A nanobody against a Fusobacterium C-GCAxxG-C-C family protein

A binder at this site faced a mixed surface: helices and loops where aromatic and aliphatic side chains lay among glutamates and lysines. It had to cover the nonpolar parts without stripping water from charges it could not pair. The target was a C-GCAxxG-C-C family protein from Fusobacterium sp., possibly a single domain of it, and the binder was a 118-residue nanobody. Every structure and outcome here was computed, not measured in a lab.

Target sequence: MNVKQEVQEVSVKKVIKDAEDLFGGFYCSEAVVSSIRSNFELDIPEEVIKMASGFPVGIGGAKCLCGAVSGGVLALGIFFGRSTPNDPKVKKLMELTKELHDWFKVANGKNSLCCRVLTREFDMIKAEHKEQCTLFTGLVAGKVAEIIIRELNLKNLDN

Starting nanobody: QVQLVESGGGLVQPGGSLRLSCVASGFTSDKYEMNWFRQAPGKEREFVAGVFSRSGSTYYADSVKGRFTVSRDDAKNTVYLQMNSLKPEDTGVYYCKRLDSLSLYVLWGQGTQVTVSS

Backbone model:
Amino acid sequence: MNVKQEVQEVSVKKVIKDAEDLFGGFYCSEAVVSSIRSNFELDIPEEVIKMASGFPVGIGGAKCLCGAVSGGVLALGIFFGRSTPNDPKVKKLMELTKELHDWFKVANGKNSLCCRVLTREFDMIKAEHKEQCTLFTGLVAGKVAEIIIRELNLKNLDN
Amino acid sequence: QVQLVESGGGLVQPGGSLRLSCVASGFTSDKYEMNWFRQAPGKEREFVAGVFSRSGSTYYADSVKGRFTVSRDDAKNTVYLQMNSLKPEDTGVYYCKRLDSLSLYVLWGQGTQVTVSS
Repeated sequence: MNVKQEVQEVSVKKVIKDAEDLFGGFYCSEAVVSSIRSNFELDIPEEVIKMASGFPVGIGGAKCLCGAVSGGVLALGIFFGRSTPNDPKVKKLMELTKELHDWFKVANGKNSLCCRVLTREFDMIKAEHKEQCTLFTGLVAGKVAEIIIRELNLKNLDN
Repeated sequence: QVQLVESGGGLVQPGGSLRLSCVASGFTSDKYEMNWFRQAPGKEREFVAGVFSRSGSTYYADSVKGRFTVSRDDAKNTVYLQMNSLKPEDTGVYYCKRLDSLSLYVLWGQGTQVTVSS
């Protein structure tokens, strides 16, 4: 599937805000994909969002890998993935997803992508978990937007 | 530019108290997590306490529960760590850390030294 992308300017802050607002009705992985889809005005079927629905709470509740990051990997795949066997362009996508992966460990300050590690300091209060997931959802959506803007030579409207 | 500055460290006797401050400037988001970490010489940096801005929820390492309290003054963009009943094992450099999505990075302060000795 060739993604039509005509937008030349995107606000990273808006991508972040929209992803945070979508979290709640969507899980983190779905919110990241949905925010990217809408802010880059992608003409792609809503079925892309369905592909994100199994990743929440560390892949269906297994508590590792962070669902926000999984959603980010899917979102990058929309732009840089392959649909033809042996197409070498997947190498670039893997570089970008590794960038996201490594950045998230630093950005969260806990050097992990596992929900089990990311939540271990909480008093088991549900609000703390939800607030952390909201921050991660926005954080990942923003980083994904920055990567896309860089790779496609778009303009960040916040600058 | 974004910045975190810790203050309030010092030398104190066992059983004493100190209040640390972490002043944040240049941030525009009201959705953040702020943490305190500490590092004793020759040891890894360890989590001490944290707060989430929206819920106001605070949480603590087991080693400091009941002795340390996190509080906030949003008008001053400041998070405090009140440390009571201090022990020699609380000695270390205390760092504040902030995570918010609009910055896209975790930010660490430079640290403030706390020394608990008789």

Numbering runs sequentially along each chain, with no antibody scheme. In the starting model, the binder's CDR2 lay against target F122, E128 and E131, its CDR3 reached target I16, W103 and L139, and CDR1 paired with target E20. Each candidate carried mutations in the binder and was compared with the baseline, the best design up to that point.

Y59F+L104E was disfavored by the calculation. In CDR2, Y59 had rested on target E121, F122 and E128. In CDR3, L104 had lain against target I16, W103, L139, G142 and E146. The candidate had no reliable pose, so its new contacts were unknown. A carboxylate probably suited that largely nonpolar patch poorly, especially beside target E146, but the loss of the tyrosine hydroxyl could also have mattered.

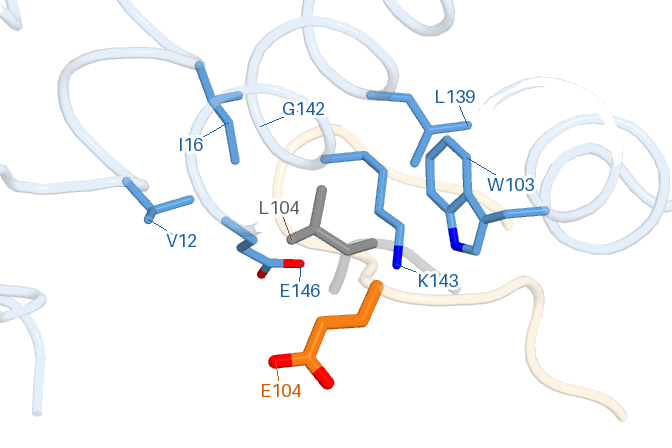
L104E near target I16, W103, L139 and E146, with the old side chain gray, the new one orange and target residues blue. These views use one predicted model apiece and draw its polar contacts as dashes; only those that persist from model to model count as bonds in the text.

With F52K+R54N+L99F, computed binding went down and the model could not place the binder with confidence. The CDR2 ring of F52 had covered target F122, E128, E131, Q132 and L135, while R54 had hydrogen-bonded to target E131 through backbone. CDR3 residue L99 had touched target N108, F136 and L139. Losing the broad ring at 52 was a plausible cause, though the mutations could not be separated.

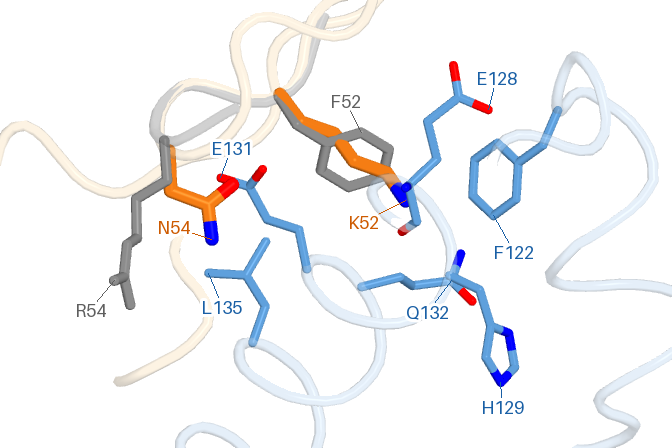
F52K and R54N, laid onto the earlier design's pose, near target F122, E128 and E131.

The calculation disfavored Y59T+L102D+L104Q, again without a dependable pose. The candidate gave up the ring at 59 and two CDR3 leucines, including L102, which had leaned on target K13 and I16. Smaller or more polar replacements may have buried too little nonpolar surface, but no single one could be blamed.

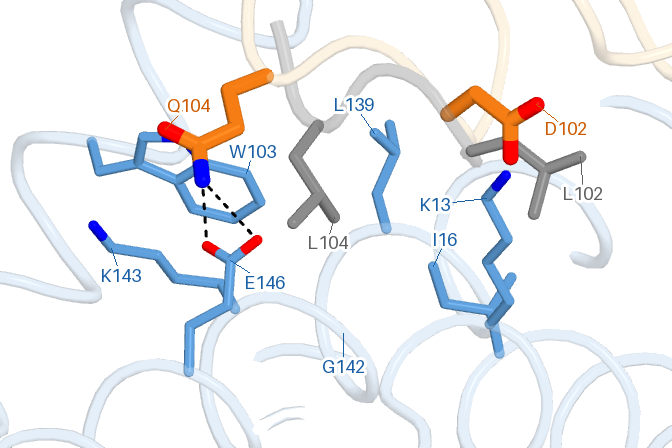
L104Q and L102D near target K13, I16, W103 and L139.

F52R+S101Y lowered computed binding and left the pose uncertain. S101, in CDR3, had hydrogen-bonded to target E20 and sat close to target G138 and L139, where tyrosine may have been too bulky. Arginine at 52, like lysine before it, offered a positive charge to nearby target glutamates but removed a hydrophobic ring.

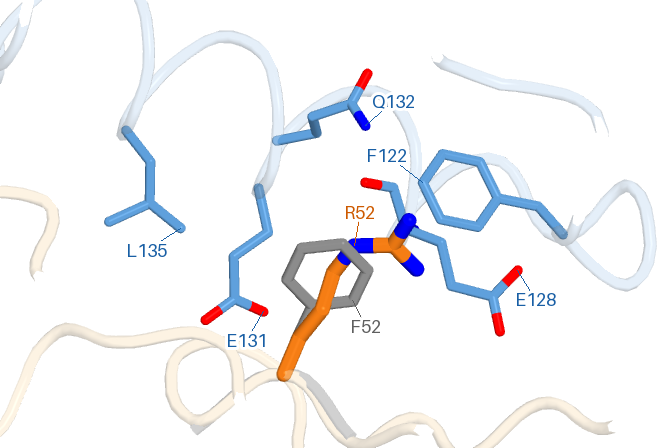
F52R, laid onto the earlier design's pose, near target F122, E128, E131 and L135.

S55G+L104V was disfavored by the calculation, with no trustworthy placement. S55, in CDR2, had made both a backbone and a side-chain hydrogen bond to target E131, and glycine has no hydroxyl to offer. Valine kept position 104 nonpolar but shortened its reach, so either change could have been costly.

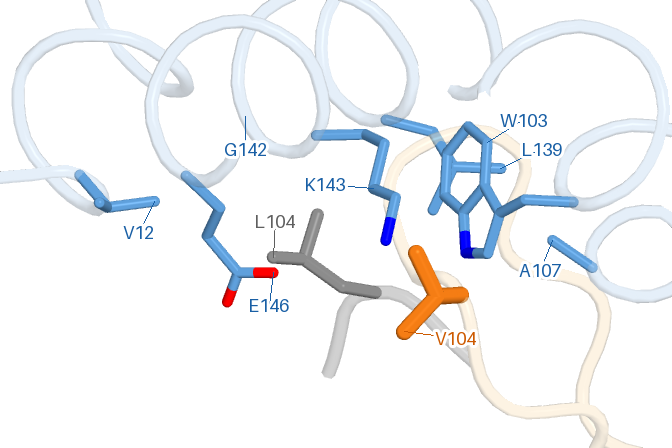
L104V, laid onto the earlier design's pose, near target W103, L139 and G142.

V106I left computed binding about level. The binder's V106, in CDR3, had touched target A107 and G109. An extra carbon brought no evident benefit, and the pose was too uncertain to show where it went.

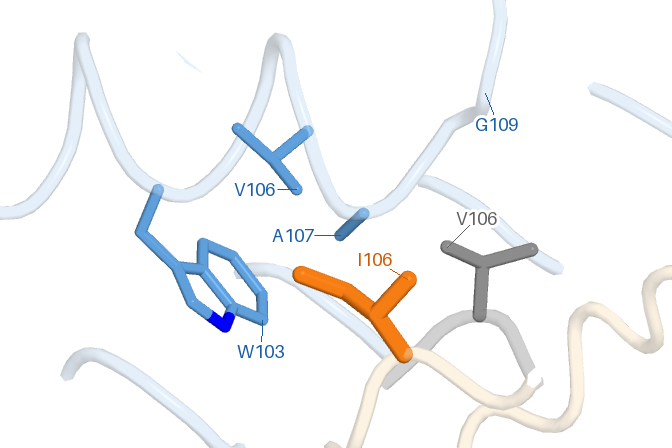
Binder V106I near target W103, V106, A107 and G109.

Computed binding fell with Y32A. This CDR1 tyrosine had only grazed target E131 and L135, so its contacts did not explain the result, and the candidate lacked a reliable pose. The ring may have supported the binder's own loops. The starting design remained the baseline.

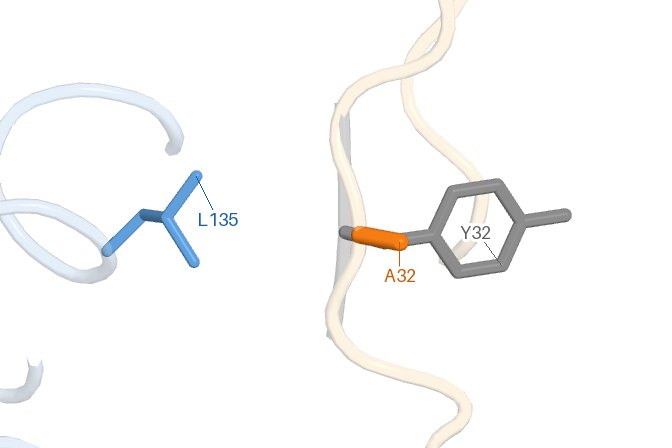
Y32A near target L135.

K31R+D100E+L102R was favored by the calculation and became the baseline. In CDR1, R31 kept the lysine's salt bridge to target E20 and also lay against target E20, T134 and L135, as arginine's long, flat-ended side chain can. In CDR3, E100 only brushed target L135 and L139, as D100 had, and R102 retained just a faint contact with target I16. Binder R54 lost its hold on target E131. The added contacts made R31 the likeliest contributor, though it was never tested alone.

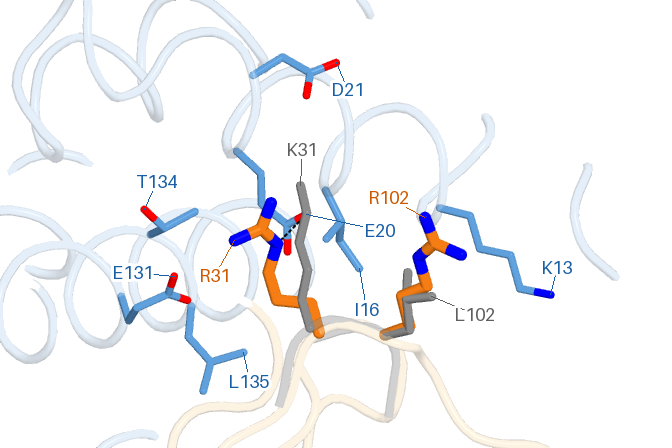
K31R and L102R near target I16, E20, T134 and L135.

S55E+Y59R+S101D sent computed binding sharply down, leaving no credible pose. S55 and S101 had been hydrogen-bonded to target E131 and E20 respectively, so each new acid risked repelling a former partner. The candidate also lost the ring of Y59.

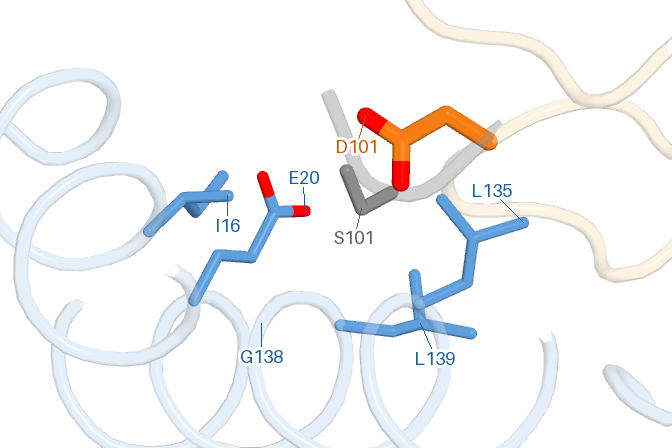
S101D near target I16, E20, G138 and L139.

Y59R alone was strongly disfavored by the calculation, and its pose was likewise unresolved. This mutation was therefore enough for a large drop without the two acids. Although target E121 and E128 might seem to invite arginine, the tyrosine's packing against them and target F122 apparently mattered more than complementary charge.

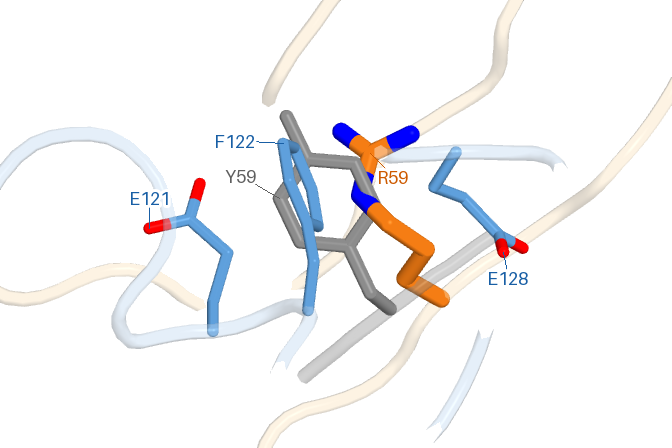
Y59R near target E121, F122 and E128.

Computed binding went up with V106P, which was carried forward. The valine had touched target A107, and proline reached target V106 as well. Elsewhere, binder Y105 gained a hydrogen bond to target K143, binder L99 met target A107, and framework K65 formed a salt bridge with target D123. Since isoleucine had changed little, proline may have helped by restraining the CDR3 backbone rather than by adding nonpolar bulk.

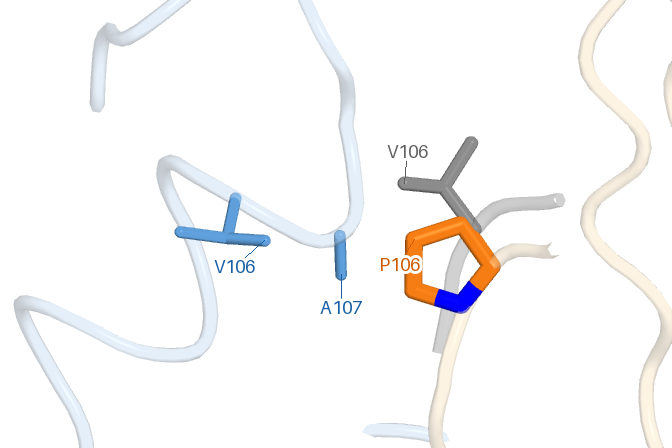
Binder V106P near target V106 and A107.

The calculation disfavored E100D+S103T+P106V. Position 100 stayed marginal, and T103 lost the serine's faint contact with target L139. Valine at 106 no longer reached target V106. Binder F52 gained target L135, but binder F47, L99 and Y105 lost packing against target K110, L135 and W103 respectively. This fitted a role for proline in positioning the loop, without isolating it.

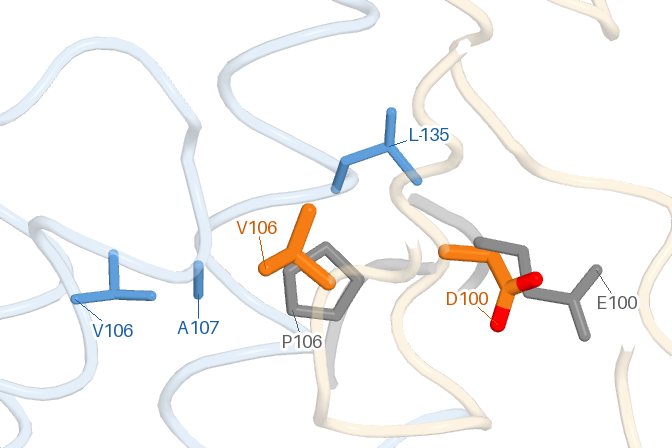
Binder P106V and E100D near target V106, A107 and L135.

R54K raised computed binding and joined the baseline. R54 had by then regained its packing and backbone hydrogen bond to target E131, and lysine kept both. Neighboring binder S53 added a backbone hydrogen bond to the same glutamate. The slimmer side chain perhaps let the CDR2 turn settle more closely around it.

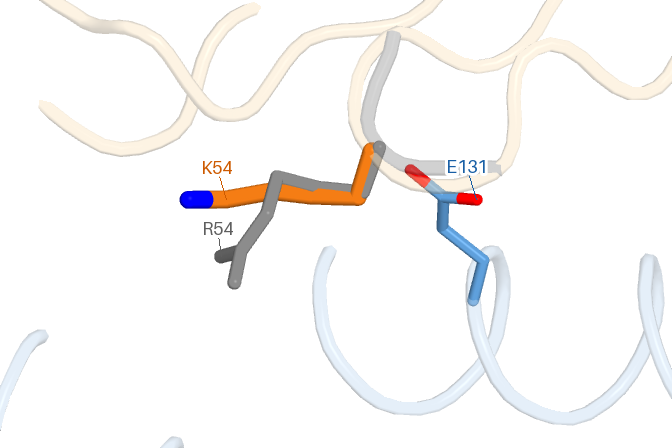
R54K near target E131.

L99W+R102D was favored by the calculation and was kept. L99 had touched target A107, L135, F136 and L139. Tryptophan gave up target L135 but added target W103, F104 and N108, spreading its large ring system over an aromatic patch. D102 packed against target K13, which arginine had scarcely reached, and the opposite charges may have helped. Binder P106 lost contact with target V106. Neither mutation was isolated, and the earlier candidates containing L99F or L102D had carried other changes that obscured their effects.

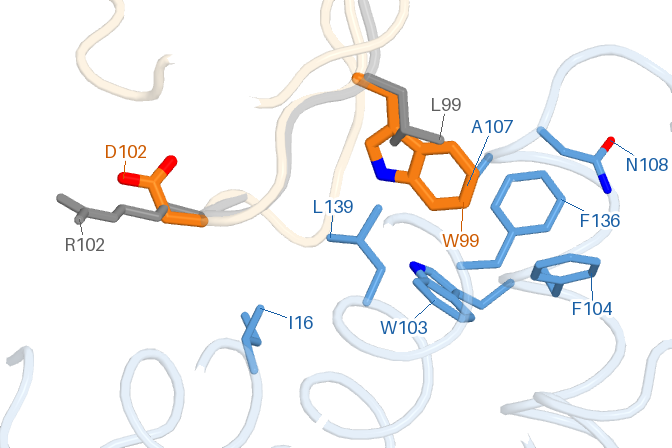
L99W and R102D near target I16, W103, F104, F136 and L139.

With W99L+Y105R+P106V, computed binding dropped steeply. Leucine at 99 touched only target A107 and L139. Y105 had packed against target W103 and hydrogen-bonded to target K143 and E146, whereas arginine made no stable contact. Valine at 106 still met target A107. Binder S53 and K54 also lost their bonds to target E131, and new contacts from binder R31, S55 and S101 did not compensate. Removing two aromatics and the proline together probably unsettled the whole interface.

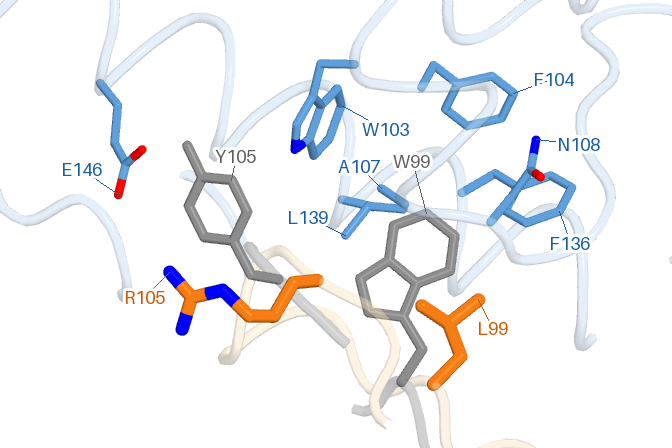
W99L and Y105R near target W103, F104, F136, L139 and E146.

The best design overall carried K31R+R54K+L99W+D100E+L102D+V106P. The calculation favored it far above the start and modelled its interface with confidence.

Final nanobody: QVQLVESGGGLVQPGGSLRLSCVASGFTSDRYEMNWFRQAPGKEREFVAGVFSKSGSTYYADSVKGRFTVSRDDAKNTVYLQMNSLKPEDTGVYYCKRWESDSLYPLWGQGTQVTVSS

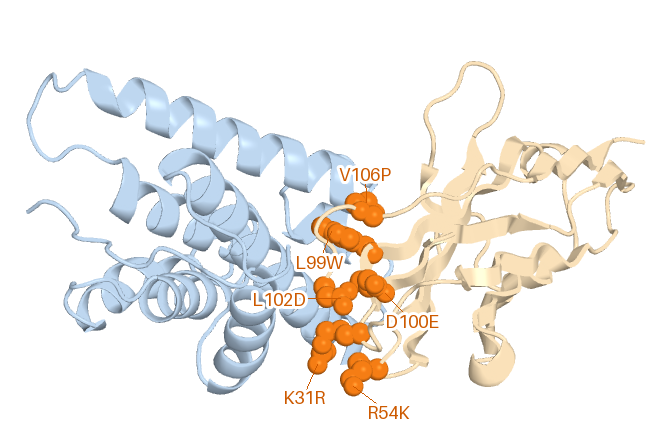
The final complex, with the target pale blue, the binder pale orange and side chains that differ from the start as orange spheres.

For this target, the predictions favored a nonpolar CDR3 core: tryptophan at 99 against target W103, F104, F136 and L139, leucine at 104 against target L139 and G142, tyrosine at 105 bonding to target K143 and E146, and proline at 106. In CDR2, they favored aromatic F52 and Y59 over target F122, with S53, K54 and S55 hydrogen-bonding to target E131. At the edges, they favored binder R31 paired with target E20, binder D102 beside target K13, and keeping binder Y32. The evidence was most direct for positions 32, 54, 59 and 106, which were mutated alone. The predictions argued against polar or shorter residues at 104 and, above all, against trading an interface aromatic for a positive charge merely because a glutamate lay nearby.